The target is a bacterial protein-tyrosine-phosphatase: MHLLFLCSQNKRRSLTAEKLFDGQNGHQARSAGTENNARIKLTPGLVGWADIIFCMEKKHVRRLKEKYSDIIADKTVICLNIPDDYSYMDDDLCELFESVVPEYL

The starting antibody Fv, numbered sequentially along each chain: VH: EVQLVQSGAEVKKPGASVKVSCKASGYIFTYYRIHWVRQAPGQGLEWIGGILPLSGSTIYRRKFQGRVTMTADTSTSTVYMELSSLRSEDTAVYYCARLSKTGSHYWGQGTLVTVSS VL: DVQVTQSPSSLSASVGDRVTITCRSSQSVIEEDGINSLSWYLHKPGKAPQLLIYEASNRASGVPDRFSGSGSGTDFTLTISSLQPEDFATYYCMQQKSYPFTFGQGTKVEIK

In silico complex, binder last:
Amino acid sequence: MHLLFLCSQNKRRSLTAEKLFDGQNGHQARSAGTENNARIKLTPGLVGWADIIFCMEKKHVRRLKEKYSDIIADKTVICLNIPDDYSYMDDDLCELFESVVPEYL
Amino acid sequence: EVQLVQSGAEVKKPGASVKVSCKASGYIFTYYRIHWVRQAPGQGLEWIGGILPLSGSTIYRRKFQGRVTMTADTSTSTVYMELSSLRSEDTAVYYCARLSKTGSHYWGQGTLVTVSS
Amino acid sequence: DVQVTQSPSSLSASVGDRVTITCRSSQSVIEEDGINSLSWYLHKPGKAPQLLIYEASNRASGVPDRFSGSGSGTDFTLTISSLQPEDFATYYCMQQKSYPFTFGQGTKVEIK
């Protein structure tokens, strides 16, 4: 499956998730940020590419729906409710993703 | 709004066990590791270990391995630390804490455990 | 394990003094993204530890700007630019790079 992970800046949470799941169990993972200054900004192409979109917070779900409602109409959108309290590749963050994300795959 | 509230002071004899509770509120309990830190009289802060409630995963400092057990009850949002085979040098204030690598650090009020014959 | 050593163990100072405390770790505390996982705490008897500085140099919310942290890798400094009456306490650095998390032995700042 094609997995897209979203947070605001794409520097910590969503980038960690991409690294953990890309190439695992036949999945491909990508990540992006909802904000203009993000490392990789979300595009219509990335949204269209995804089978499942994982948002870290409800505000990311709202931004996704505001800009891409037509593209996401038939896609699975999951809010993980993971706060911005972790460093990139934080061991606890990795354990959290590995415990939660597979439940939706 | 994040709060960690610990159980009250304990007095124990050598060889006994103590179980200290830490009730969490104001956040998603299962997503954050709760750490335990103690301070013996006249000593510095010492990390004991931590538990991630979502998975039950524990990490203990080697000197406590075999004497400490940490558990979590998700229905009550409470973490427990049990220390067995108590010695007088285990007399300390025990803190639970949520310690992110960022600026989100929260501490319980501390629990005095006194071990005396 | 990462050992963390503070200096000095104690010091006496007056209100208005500049205070400098150092922390040295036996191994680098730099994460993969270049961030230093080193925190500074203030601790008073009967109270929980209070975070002052995280990631070596970031002030925690509500911490006065007289507190600053600096350093990278293995060598870190906490500076109090002008000591206030409420700053007489014991200070600890803590590394969070790897388990077990380890604290420095503490620095007691006492009134002269």

All structures and effects on binding are computed from a model of the interface rather than measured.

The first round puts glutamate in place of heavy-chain Arg33, which is predicted to be strongly deleterious. The arginine forms salt bridges with target Asp92 and Glu95, and the variant has no reliable modelled position on the target. Reversing the charge probably turns attraction into repulsion. The starting design remains the current lead.

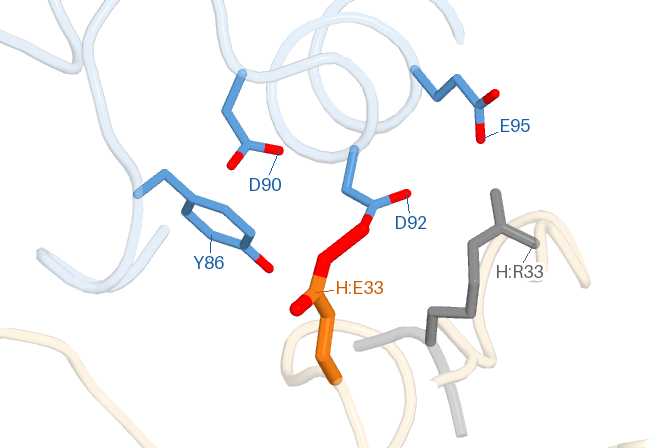
Glutamate (new side chain, orange) in place of heavy-chain Arg33 (old, gray), with target Tyr86, Asp90, Asp92 and Glu95 in blue. Here and below, any dashes link polar atoms that lie close in one sampled model; the text goes by what most predictions agree on, which may be fewer bonds.

With tyrosine in place of heavy-chain Arg33 and glutamine in place of light-chain Glu32, the modelled interaction gets much weaker. No dependable pose emerges. Glu32 only grazes target Lys19, Tyr88 and Met89, so losing the arginine's salt bridges is the likelier cause, although the mutations are not separated.

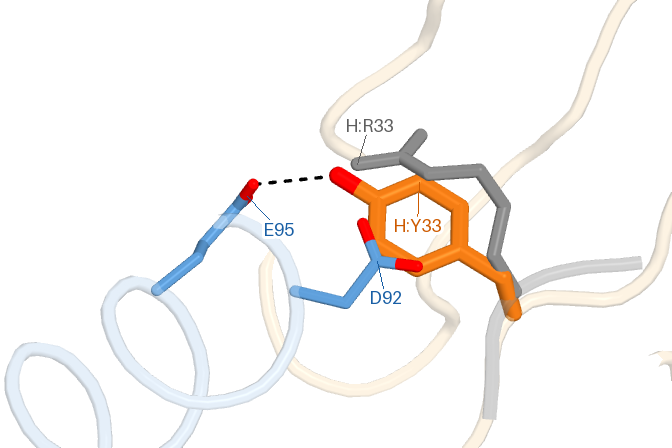
Tyrosine in place of heavy-chain Arg33, with target Asp92 and Glu95.

Round three, with lysine in place of heavy-chain Arg33 and asparagine in place of heavy-chain Lys101, is predicted to impair binding severely. The pose is again uncertain. Lysine keeps the charge at position 33 but may not reproduce arginine's two salt bridges, while asparagine removes a positive side chain lying against target Asp90.

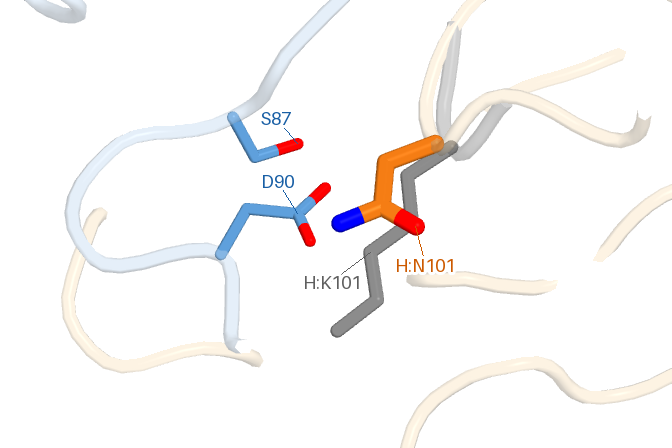
Asparagine in place of heavy-chain Lys101, overlaid on the earlier pose, with target Ser87 and Asp90.

Glutamate in place of heavy-chain Ser55, together with arginine in place of heavy-chain Ser104, is predicted to be highly deleterious. The serines hydrogen-bond to target Glu95 and Asp85, respectively. The variant cannot be placed reliably, but repulsion from Glu95 and crowding near Asp85 are both plausible.

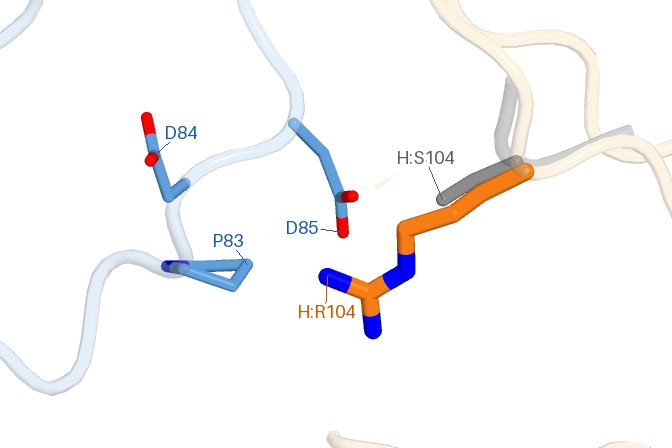
Arginine in place of heavy-chain Ser104, overlaid on the earlier pose, with target Pro83, Asp84 and Asp85.

In round five, threonine in place of heavy-chain Ser57 is predicted to be neutral. Threonine retains a hydroxyl and the hydrogen bond to target Glu95, and adds packing against that residue without evident benefit. The mutation is not retained.

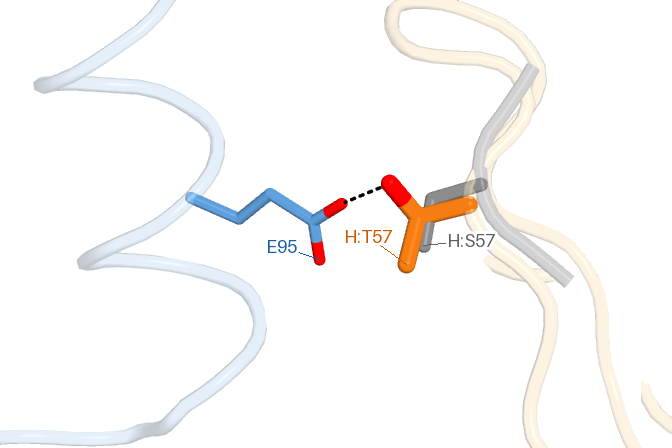
Threonine in place of heavy-chain Ser57, with target Glu95.

Round six combines asparagine in place of heavy-chain Thr102 with aspartate in place of light-chain Glu32, and the modelled interaction gets far weaker. Thr102 rests against target Asp85, while Glu32 is peripheral. With no trustworthy pose for the variant, these contacts do not explain so large a loss.

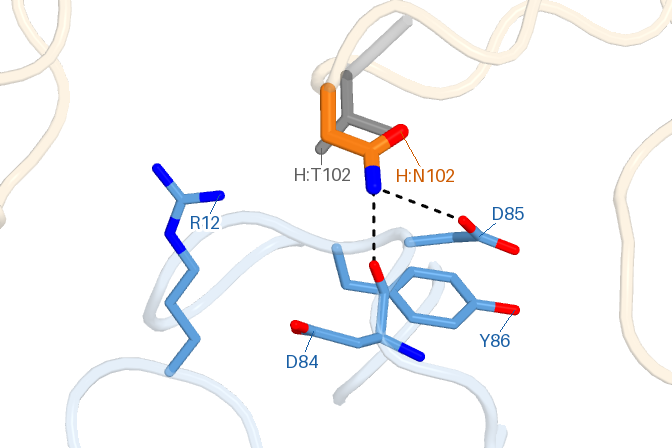
Asparagine in place of heavy-chain Thr102, with target Arg12, Asp84, Asp85 and Tyr86.

Phenylalanine in place of heavy-chain Lys101 and aspartate in place of heavy-chain Ser104 are together predicted to impair binding greatly. The pose is unresolved. Removing a positive charge beside target Asp90 and adding a negative one beside target Asp85 may both suit this acidic loop poorly.

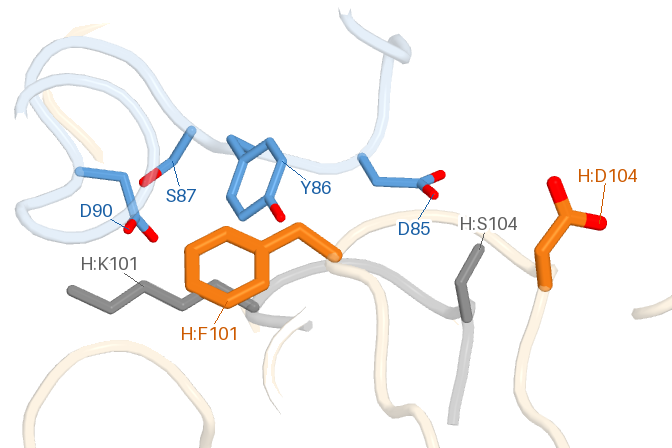
Phenylalanine and aspartate in place of heavy-chain Lys101 and Ser104, with target Asp85, Tyr86, Ser87 and Asp90.

Round eight pairs phenylalanine in place of heavy-chain Lys101 with alanine in place of heavy-chain Thr58 and is predicted to be strongly deleterious. No reliable complex results. Thr58 has no consistent target contact, so suspicion falls on the hydrophobic ring near target Asp90, though alanine could alter its own loop. The starting design is still the current lead.

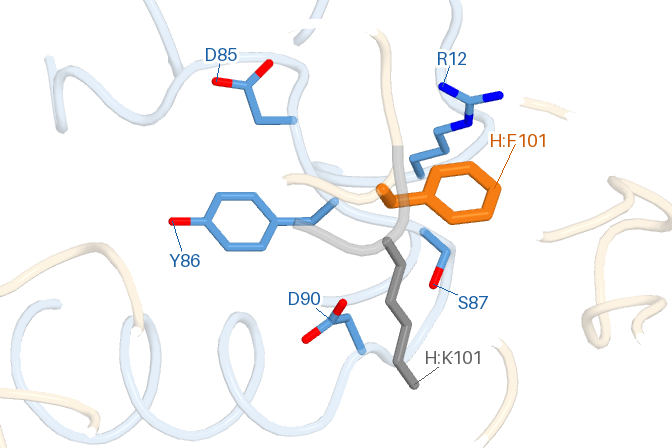
Phenylalanine in place of heavy-chain Lys101, with target Arg12, Asp85, Tyr86, Ser87 and Asp90.

Lysine in place of heavy-chain Ser55 is predicted to improve binding. The hydrogen bond to target Glu95 gives way to packing against target Ser99 on the same helix. The added positive charge may complement the acidic surface, although no salt bridge appears. This variant becomes the current lead.

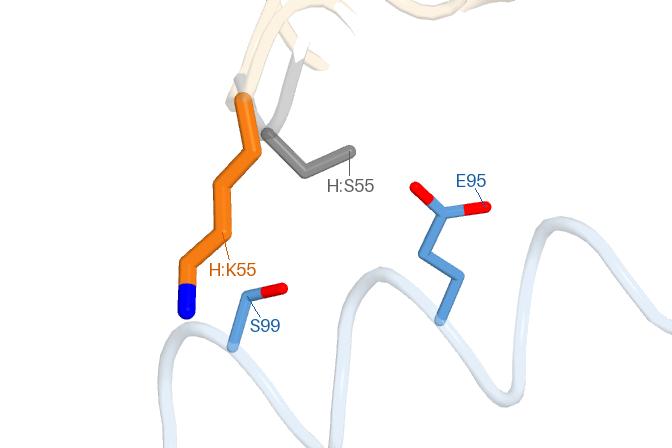
Lysine in place of heavy-chain Ser55, with target Glu95 and Ser99.

In round ten, asparagine in place of heavy-chain Thr102, now alone, is predicted to be neutral and is not kept. It still lies against target Asp85 and adds a hydrogen bond to the target's Asp84 backbone. However, heavy-chain Tyr32 loses its hydrogen bond to Asp85, and heavy-chain Arg33 its packing against target Asp92. This result points toward the light-chain mutation in round six, although the lead has since changed.

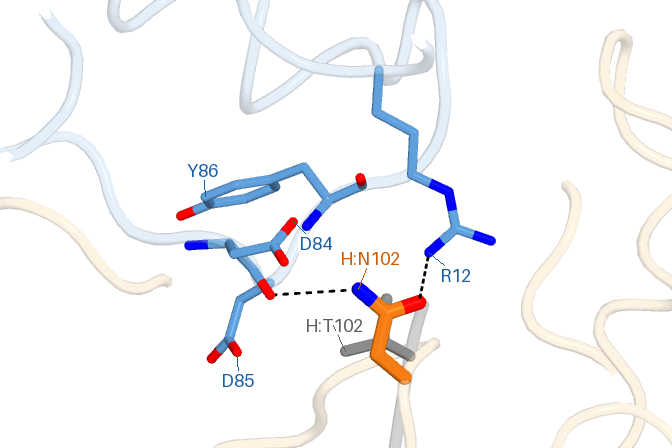
Asparagine in place of heavy-chain Thr102, near target Arg12, Asp84, Asp85 and Tyr86.

With serine in place of heavy-chain Lys101 and lysine in place of light-chain Tyr99, the modelled interaction gets stronger. Lys101 only brushes the target in the current lead, whereas serine hydrogen-bonds to target Ser87 and Asp90. Light-chain Lys99 replaces a hydrogen bond to target Asp92 with a salt bridge, and light-chain Glu32 gains a salt bridge to target Lys19. Either mutation could account for the gain, and both are carried forward.

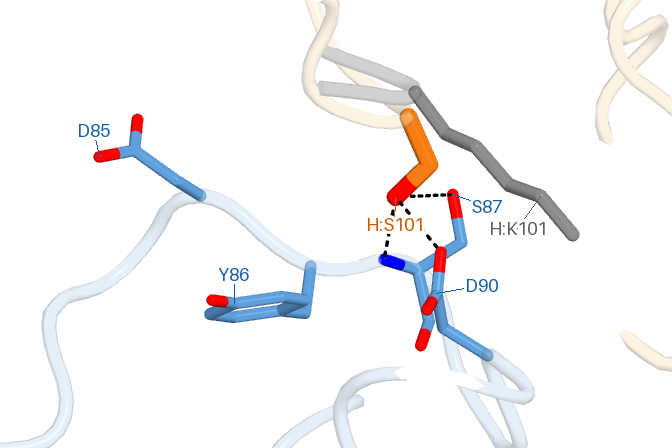
Serine in place of heavy-chain Lys101, with target Asp85, Tyr86, Ser87 and Asp90.

Round twelve, with arginine in place of heavy-chain Ser101 and glycine in place of light-chain Glu32, is predicted to be deleterious. Arginine trades the serine's hydrogen bonds for a salt bridge to target Asp90 and a backbone hydrogen bond to target Asp85. Glycine forfeits the salt bridge to target Lys19 and packing against target Tyr88, which may outweigh the new contacts. Neither mutation is kept.

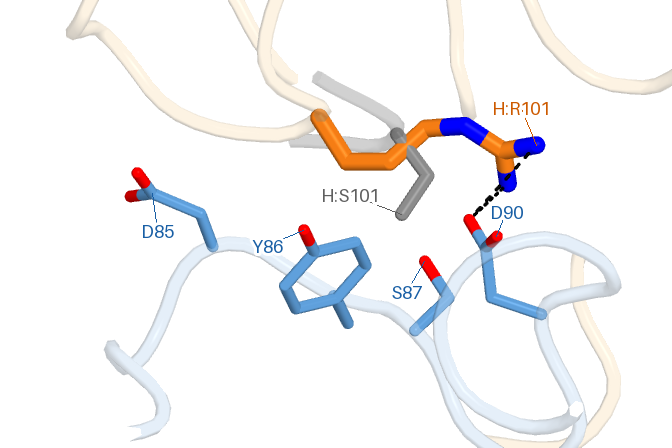
Arginine in place of heavy-chain Ser101, with target Asp85, Tyr86, Ser87 and Asp90.

Asparagine in place of heavy-chain Ile28, combined with methionine in place of heavy-chain Ser100, is predicted to be beneficial. Position 28 loses a marginal contact with target Asn81. Methionine keeps the packing against target Asp85 and also reaches target Tyr86, while heavy-chain Thr102 gains contact with target Ser87. Heavy-chain Ser101 loses its hydrogen bonds, so the broader packing may more than compensate. Both mutations enter the current lead.

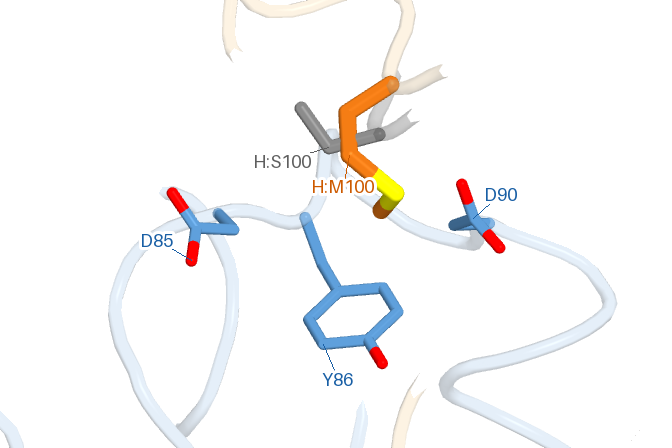
Methionine in place of heavy-chain Ser100, with target Asp85, Tyr86 and Asp90.

Round fourteen puts threonine in place of heavy-chain Ser57 and tyrosine in place of heavy-chain Met100, and is predicted to improve binding. Tyrosine lies against target Tyr86, Asp90 and Asp92 and hydrogen-bonds to Asp92, while the salt bridge from light-chain Lys99 shifts to target Asp91. Threonine again adds packing against target Glu95. Because it was neutral alone in an earlier lead, tyrosine is the likelier contributor. Both are retained.

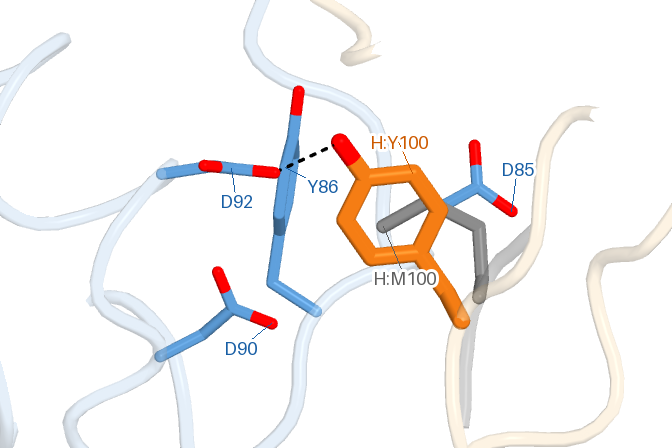
Tyrosine in place of heavy-chain Met100, with target Asp85, Tyr86, Asp90 and Asp92.

With methionine in place of heavy-chain Tyr100 and tyrosine in place of light-chain Lys99, the modelled interaction gets much weaker. Methionine contacts only target Tyr86, and the light-chain tyrosine loses the salt bridge to target Asp91 while scarcely reaching Asp92. The pair probably loosens the hold on these aspartates from both chains, and the current lead stands.

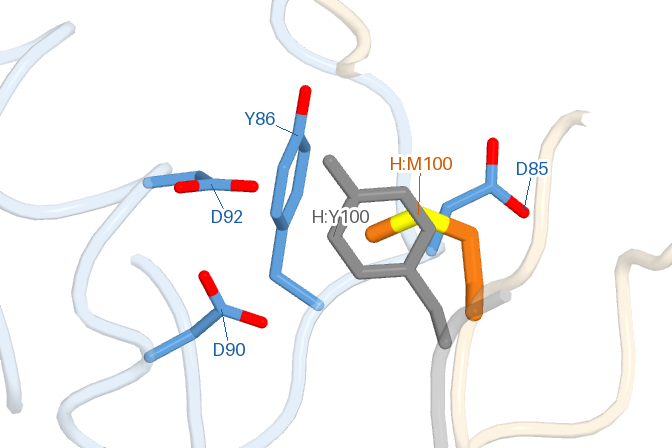
Methionine in place of heavy-chain Tyr100, with target Asp85, Tyr86, Asp90 and Asp92.

The best design overall comes from round fourteen and is predicted to bind far better than the start, with a confidently modelled interface. It carries heavy-chain Asn28, Lys55, Thr57, Tyr100 and Ser101, and light-chain Lys99.

Its sequence is: VH: EVQLVQSGAEVKKPGASVKVSCKASGYNFTYYRIHWVRQAPGQGLEWIGGILPLKGTTIYRRKFQGRVTMTADTSTSTVYMELSSLRSEDTAVYYCARLYSTGSHYWGQGTLVTVSS VL: DVQVTQSPSSLSASVGDRVTITCRSSQSVIEEDGINSLSWYLHKPGKAPQLLIYEASNRASGVPDRFSGSGSGTDFTLTISSLQPEDFATYYCMQQKSKPFTFGQGTKVEIK

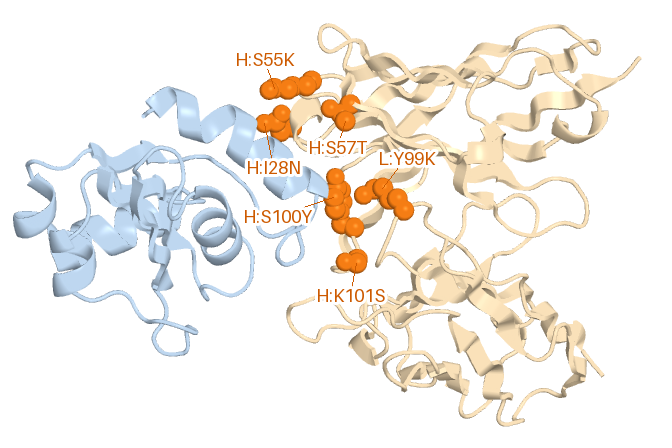
The final complex, with the target pale blue, the binder pale orange and side chains that differ from the start as orange spheres.

The predictions favor positive and hydroxyl-bearing side chains against the target's acidic stretch from Asp85 to Glu95. Heavy-chain Arg33 and Arg98 and light-chain Lys99 pair with target Asp92, Asp85 and Asp91, respectively. Heavy-chain Tyr32, Thr102 and Ser104 hydrogen-bond to Asp85, and serine or threonine at heavy-chain position 57 does so to Glu95. Heavy-chain position 100 favors tyrosine, which both packs and hydrogen-bonds, and position 55 favors lysine, while heavy-chain Tyr31, Leu52 and Leu54 cover the helix around target Glu95 and Leu96. Acidic side chains fit where the target is basic, with light-chain Glu32 facing Lys19 and light-chain Glu55 facing Arg12.

The predictions disfavor replacing heavy-chain Arg33. On the weaker evidence of paired mutations, they also disfavor replacing light-chain Glu32 or Lys99 and, in the heavy chain, glutamate at 55, phenylalanine at 101 or a charged residue at 104.